Fitting a nanobody to a bacterial toxin

The surface this nanobody covers combines helix and strand, with hydrophobic side chains lying among lysines and glutamates. It belongs to the cytotoxic translational repressor of a Bacteroidota toxin-antitoxin stability system.

Target sequence: MTAEIYLGEEFKRQFKRLAKKYRSLPADFKVLLQSLEADPIQGADLGNGMHKVRMAIASKGKGKSGGARVIAYHVFATHDHLEITLLTIYDKGELANVSDSYLKSLLAGLL

Starting nanobody: QVQLVESGGGLVQPGGSLRLSCAASGRTSSIYEINWVRQPPGKGLEWVSGILLIIDNKTYADSVEGRFTIIRDNDKKMVYLQMTSLKTEDTAVYYCAKGLGDGDVEPLDYEGQGTQVTVSS

Backbone model:
């Protein structure tokens, strides 16, 4: 299975904000991208093609559980080719969860 | 679906300057890092510089840090490698590549023919 990773506009906006707060975030993002290339379908299944993926923020020193969450949207372009769009990212310390209505709005803006 | 095309190589004297260009076309939304790699005569590929496009995070090999600058022009969909204080050891074919280099060439995809840089007196 091959996967192609895309960055949604809300993901980019939140990533830039968090990168100003956490100096490690550029390196942490590369770790996440490499992980998704090796294991494209990971994290808690939220339904509707979405998964919640944990991401460590090394500057926080709290591992993946205490880092960030990334919402990934999966579309199978073919049986063997997956397109992954990163819809948003949030700091677990700032926000415990995201609402279904927020996720649906991100997906609607993507489509 | 993504095309990366290098240009701007040439012959320069030691201490000279040169600007390489990497033009991106096609579905560029799937590119998250652009890297420069080079192949010196008779040697393998070595990583030179990279830029993580989401925040313009720039990295350089120790051998070029302070002399080379990677620059992005998002409006023109261009990435440049501004080279100064060139040395004969910088002689190589230069490629721009997509993928997460992180200082390694193995995970990088390059598709162009490269652009030749020759530094000699």
């Amino acid at each position: 299975m091959t996967a192609e990773i895309y960055l949604g506009e809300e993901f980019k906006r939140q990533f830039k904000r968090l990168a100003k707060k956490y100096r490690s975030l550029p390196a942490d993002f590369k770790v996440l991208l490499q992980s998704l290339e090796a294991d494209p379908i990971q994290g808690a299944d939220l339904g509707n093609g979405m998964h919640k993926v944990r991401m460590a923020i090394a500057s926080k020193g709290k591992g993946k559980s205490g880092g960030a969450r990334v919402i990934a949207y999966h579309v199978f372009a073919t049986h063997d080719h997956l397109e992954i769009t990163l819809l948003t990212i949030y700091d677990k310390g700032e926000l415990a969860n995201v609402s279904d209505s927020y996720l649906k709005s991100l997906l609607a803006g993507l489509l | 679906q993504v095309q990366l095309v290098e240009s701007g190589g040439g012959l320069v004297q030691p201490g000279g300057s040169l600007r390489l260009s990497c033009a991106a076309s096609g579905r560029t939304s799937s590119i998250y890092e652009i890297n420069w790699v080079r192949q010196p005569p008779g040697k393998g590929l070595e990583w030179v510089s990279g830029i993580l496009l989401i925040i313009d995070n720039k990295t350089y090999a120790d051998s070029v840090e302070g002399r080379f600058t990677i620059i992005r022009d998002n409006d023109k969909k261009m990435v440049y490698l501004q080279m100064t204080s060139l040395k004969t050891e910088d002689t190589a074919v230069y490629y721009c590549a997509k993928g997460l280099g992180d200082g390694d060439v193995e995970p990088l995809d390059y598709e162009g023919q490269g652009t030749q840089v020759t530094v000699s007196s």

Every structure and binding outcome here comes from computation, and none has been measured. Each candidate makes substitutions in the reference, the best binder so far, and is compared with it. Numbering runs sequentially along each chain and follows no antibody scheme.

Problem: This candidate changes serine 29 to glycine, isoleucine 54 to valine, isoleucine 55 to alanine and leucine 100 to tyrosine. On the target, the serine grazes Tyr6, the isoleucines cover a patch around Phe15, and the leucine meets Lys30 and Leu33. What's the verdict?

Solution: Unfavourable, with weaker predicted binding. No reliable pose emerges, and no single substitution can be blamed. The starting design remains the reference.

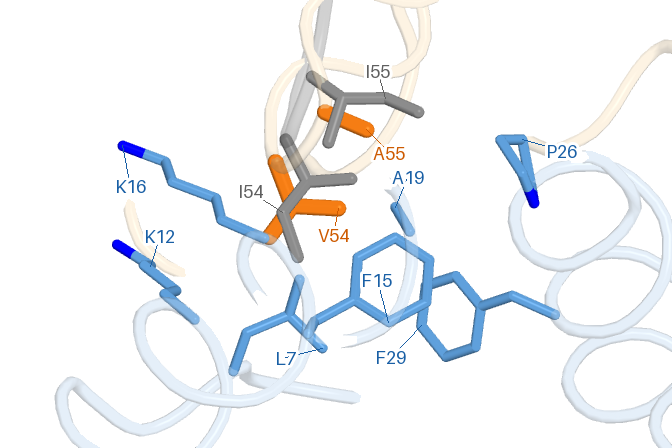
Isoleucine 54 to valine and isoleucine 55 to alanine, with old side chains gray, new ones orange, and target residues such as Phe15 and Pro26 blue. Here and below, any dashes link polar atoms that lie close in one sampled model; some don't hold up in repeat predictions, and the text doesn't count them.

Problem: Binder Ile54 rests against target Phe11, Lys12, Phe15 and Phe29. Should isoleucine 54 to threonine be considered a gain-of-binding substitution?

Solution: No, it is predicted to lose binding. The pose is uncertain, but a hydroxyl probably suits this largely aromatic patch poorly.

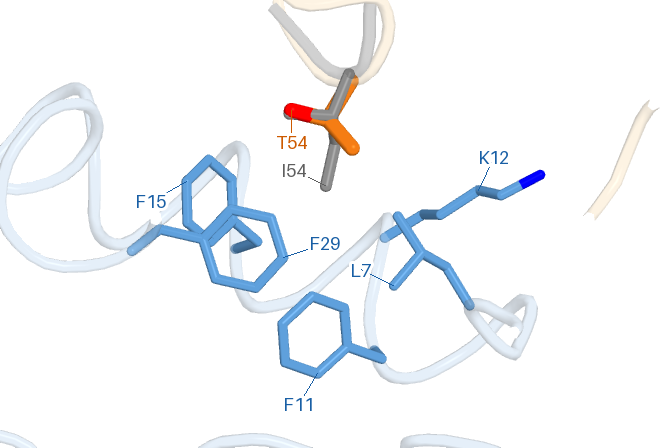
Isoleucine 54 to threonine, near target Phe11, Phe15 and Phe29.

Problem: Binder Leu52 touches target Pro26, Phe29 and Lys30. True or false: with leucine 52 to tyrosine, the nanobody no longer binds as well as the reference.

Solution: True, it is expected to bind less well. Its new contacts are unresolved, though the ring may be too bulky here.

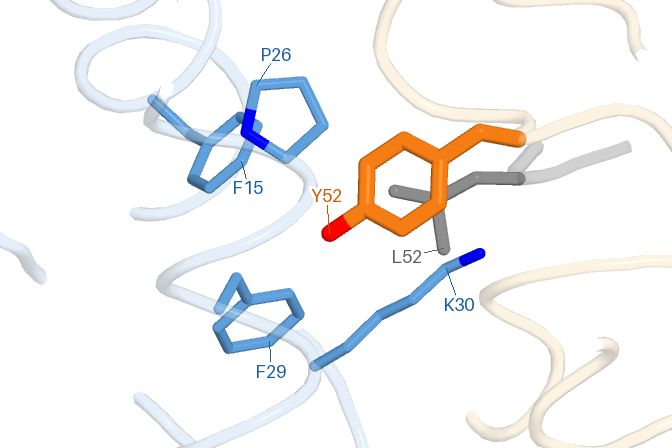
Leucine 52 to tyrosine, beside target Pro26, Phe29 and Lys30.

Problem: Binder Ile55 lies against target Phe15, Lys16, Ala19 and Pro26. Does isoleucine 55 to phenylalanine improve binding?

Solution: No, it makes predicted binding worse and leaves no dependable pose. Both residues are hydrophobic, so size or shape is the likely difficulty.

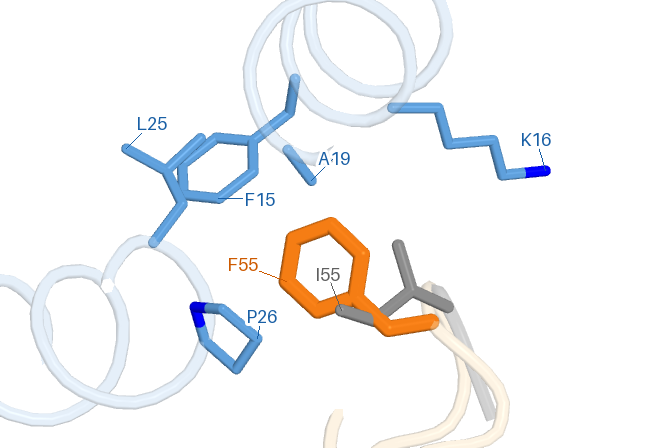
Isoleucine 55 to phenylalanine, with target Phe15, Lys16, Ala19 and Pro26.

Problem: Binder Arg27 leans on target Tyr6 and hydrogen-bonds to it. Would arginine 27 to leucine make binding worse or better?

Solution: Neither, according to the prediction, so the reference stays. Leucine finds no lasting target contact, suggesting that the arginine's contacts contribute little in this design.

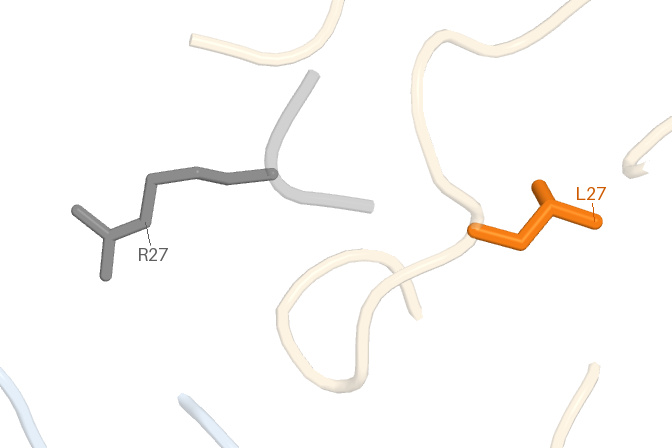
Arginine 27 to leucine, with the old binder overlaid on the new pose and no target residue near enough to draw.

Problem: Leucine 52 to asparagine alters the side chain touching target Pro26, Phe29 and Lys30. Does this candidate outperform the reference?

Solution: No, it underperforms in the prediction and cannot be placed reliably. A polar amide probably cannot replace leucine's hydrophobic packing.

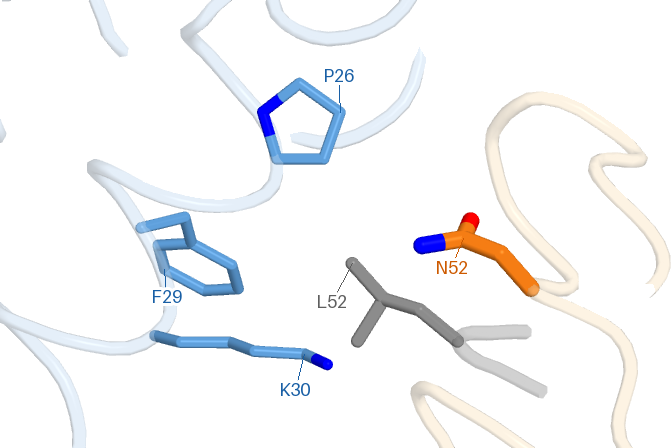
Leucine 52 to asparagine, facing target Pro26, Phe29 and Lys30.

Problem: Binder Tyr32 touches target Leu33 and hydrogen-bonds to Glu37. What's the verdict on tyrosine 32 to arginine?

Solution: Unfavourable, with weaker computed binding and an unsettled pose. Arginine could in principle pair with the glutamate, but placing its charge among hydrophobic neighbours may cost more.

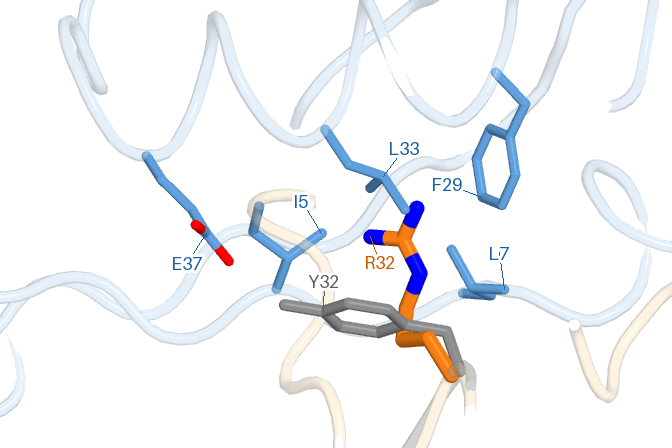
Tyrosine 32 to arginine, overlaid on the earlier design's pose near target Leu7, Leu33 and Glu37.

Problem: Binder Asn57 sits against target Pro26. Does asparagine 57 to isoleucine count as a gain of binding?

Solution: No, modelled binding weakens. There is no trustworthy pose, and the contacts do not explain the loss.

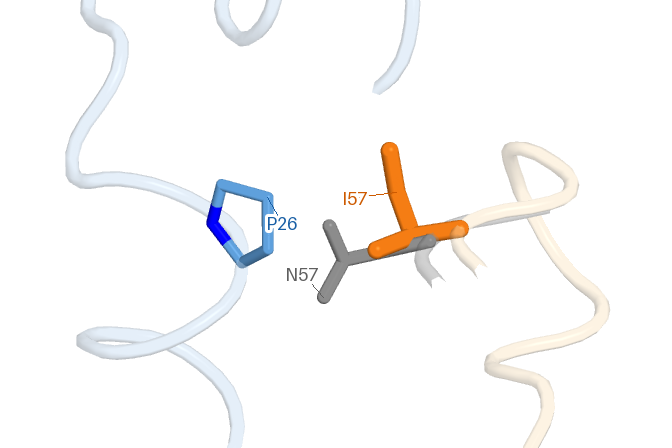
Asparagine 57 to isoleucine, beside target Pro26.

Problem: This candidate combines serine 29 to asparagine, serine 30 to threonine, leucine 52 to lysine and asparagine 57 to serine. Both serines lie by target Tyr6, the second also hydrogen-bonding to Glu4, while the other two residues share target Pro26. True or false: it binds less well than the reference.

Solution: True, predicted binding falls, with no clear pose. Lysine is a plausible culprit given the other results at position 52, but its effect is not isolated.

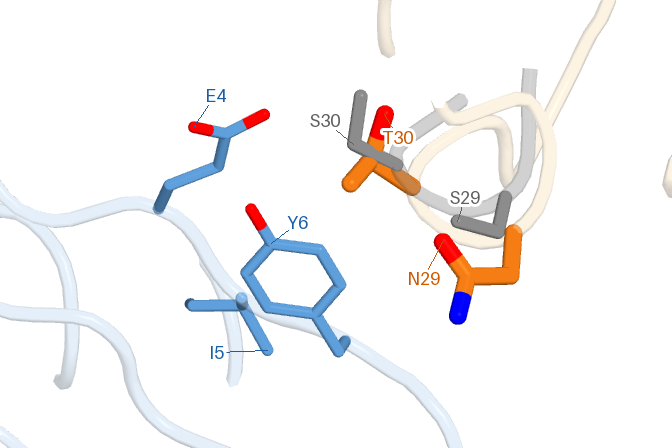
Serine 30 to threonine and serine 29 to asparagine, along target Glu4, Ile5 and Tyr6.

Problem: Tyrosine 32 to leucine removes the ring against target Leu33 and the hydrogen bond to Glu37. Does it improve binding?

Solution: Yes, predicted binding improves, and this becomes the reference. Leucine retains target Leu33 and adds Ile5 and Leu7 on the strand. That hydrophobic fit apparently outweighs losing both the hydrogen bond and binder Leu52's contact with target Phe29.

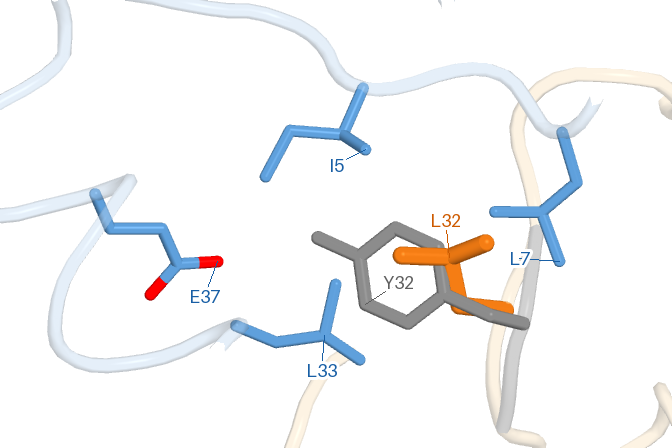
Tyrosine 32 to leucine, among target Ile5, Leu7, Leu33 and Glu37.

Problem: Binder Leu32 now nestles against target Ile5, Leu7 and Leu33. Would leucine 32 to phenylalanine make binding worse or better?

Solution: Neither, as computed, so leucine stays. Phenylalanine reaches the same residues, with some contacts shifting elsewhere. Since a ring fits, tyrosine's drawback may be its hydroxyl.

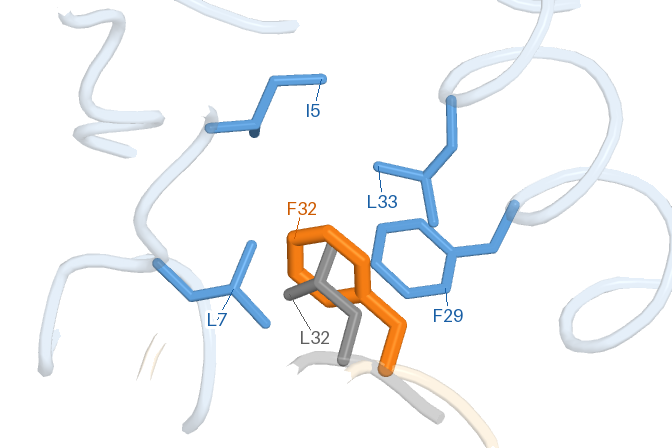
Leucine 32 to phenylalanine, among target Ile5, Leu7, Phe29 and Leu33.

Problem: Binder Ser29 grazes target Tyr6, and binder Leu100 touches target Leu33. Does serine 29 to glycine with leucine 100 to tyrosine outperform the reference?

Solution: Yes, it is predicted to, and both carry forward. Glycine still only brushes the target. Tyrosine meets target Leu33 and Glu37 and forms a backbone hydrogen bond with Gln34, while binder Ser30 loses its hydrogen bond to target Glu4. The ring's wider coverage may explain the gain, though neither substitution is tested alone.

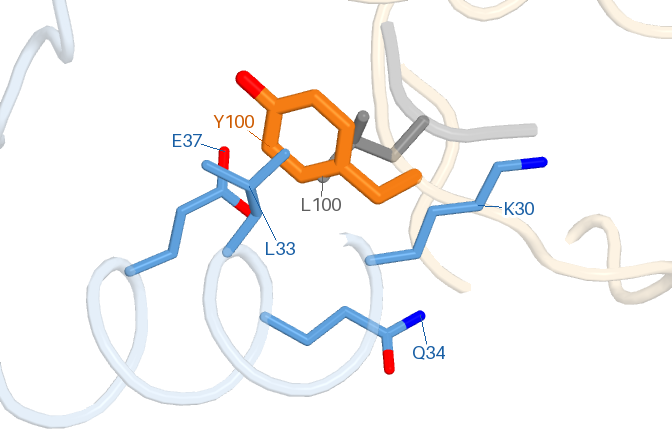
Leucine 100 to tyrosine, by target Lys30, Leu33, Gln34 and Glu37.

Problem: This candidate changes arginine 27 to lysine, isoleucine 54 to alanine, asparagine 57 to histidine and tyrosine 100 to arginine. On the target, the old residues respectively engage Tyr6 and Glu83, the Phe15 patch, Pro26, and the helix around Leu33. What's the verdict?

Solution: Unfavourable, with far weaker predicted binding and no credible pose, so the reference stands. Stripping hydrophobic packing from both 54 and 100 could be responsible, but the effects cannot be separated.

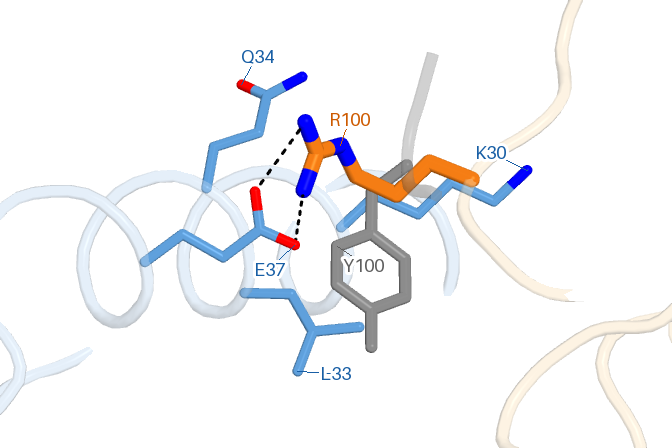
Tyrosine 100 to arginine, by target Lys30, Leu33, Gln34 and Glu37.

Problem: Binder Ser30 touches target Glu4 and Tyr6, while binder Ile55 spans target Phe15, Lys16 and Pro26. Is serine 30 to methionine with isoleucine 55 to alanine a gain-of-binding candidate?

Solution: No, it is expected to lose binding and is set aside. Methionine keeps serine's partners, but alanine reaches only the proline. That lost packing is the likelier cause, although methionine may contribute.

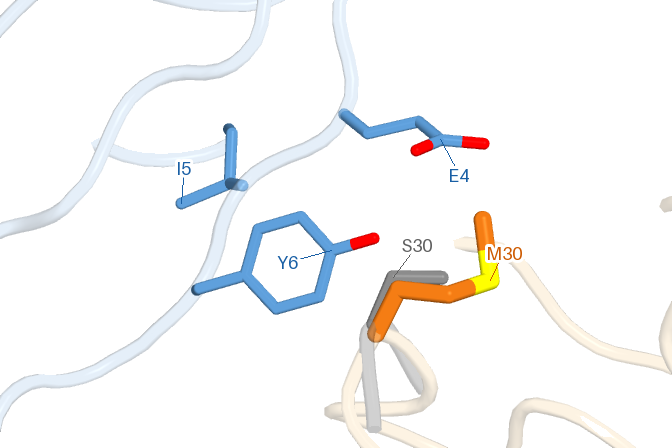
Serine 30 to methionine, along target Glu4, Ile5 and Tyr6.

Problem: Binder Gly101 makes only glancing contact with target Gln34. True or false: with glycine 101 to serine, binding falls below the reference.

Solution: False; it is predicted to bind better and becomes the reference. Serine makes a backbone hydrogen bond with target Lys30. Being less flexible than glycine, it may also steady the loop.

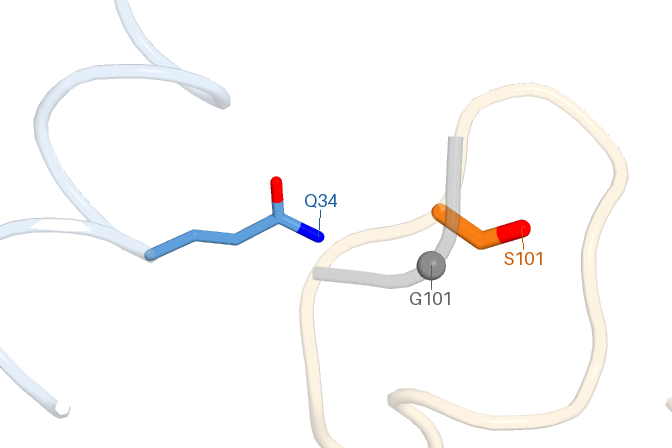
Glycine 101 to serine, near target Gln34.

Problem: This candidate combines leucine 53 to phenylalanine, isoleucine 54 to valine, asparagine 57 to aspartate and aspartate 109 to threonine. The isoleucine touches target Leu7, Phe11, Lys12 and Phe15, the asparagine meets Pro26, and the others have no consistent target contact. Does binding improve?

Solution: Yes, in the prediction, and all four are kept. Valine holds the same patch except for target Phe11, aspartate stays on Pro26, and positions 53 and 109 still lack steady partners. Binder Leu52 picks up target Lys30, while binder Ile55 leaves target Pro26. These shifts do not clearly explain the gain.

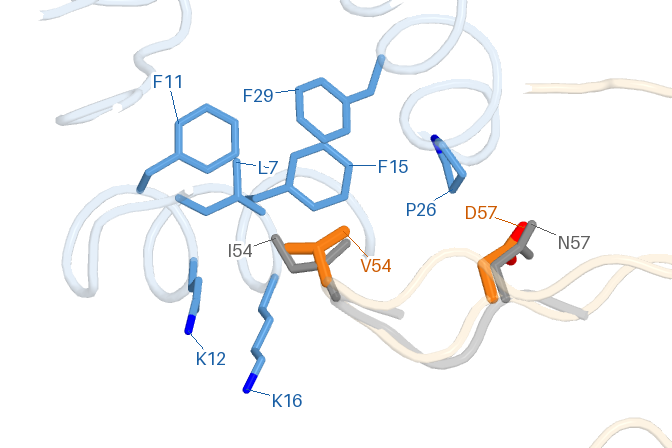
Isoleucine 54 to valine and asparagine 57 to aspartate, near target Leu7, Lys12, Phe15 and Pro26.

That candidate is the best overall, with a confidently modelled interface and far better predicted binding than the start.

Final nanobody: QVQLVESGGGLVQPGGSLRLSCAASGRTGSILEINWVRQPPGKGLEWVSGILFVIDDKTYADSVEGRFTIIRDNDKKMVYLQMTSLKTEDTAVYYCAKGYSDGDVEPLTYEGQGTQVTVSS

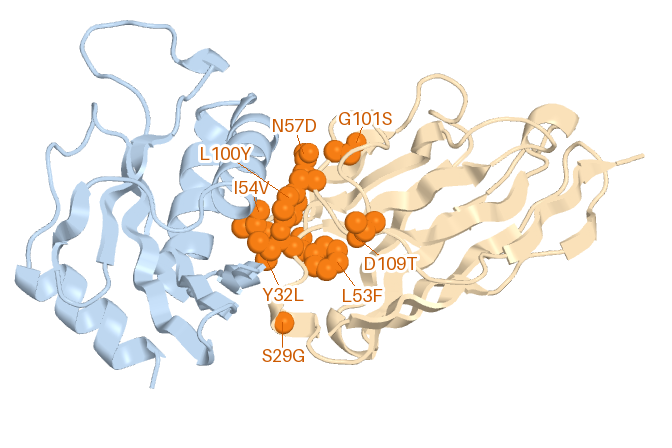
The whole final complex, with the target pale blue, the binder pale orange and side chains that differ from the start as orange spheres.

For this target, the predictions favor a closely fitted hydrophobic centre. Binder position 32 does best with leucine or phenylalanine against target Ile5, Leu7 and Leu33. Leucine suits position 52, over target Pro26 and Lys30. Isoleucine at 55 and isoleucine or valine at 54 cover target Phe15, although valine is tested only alongside other substitutions.

Around that centre, they favor binder Tyr100 along the target helix, introduced together with Gly29, and binder Ser101 with its backbone hydrogen bond. Binder Glu33, never varied, forms a salt bridge with target Lys30, and small polar residues remain at 30 and 57. Binder Arg27 pairs with target Glu4 and Glu83, though it appears dispensable in the starting design.

The predictions argue against arginine at 32, tyrosine or asparagine at 52, threonine at 54, phenylalanine at 55 and isoleucine at 57. Trimming 54 or 55 to alanine also looks risky, though that evidence comes only from combined substitutions.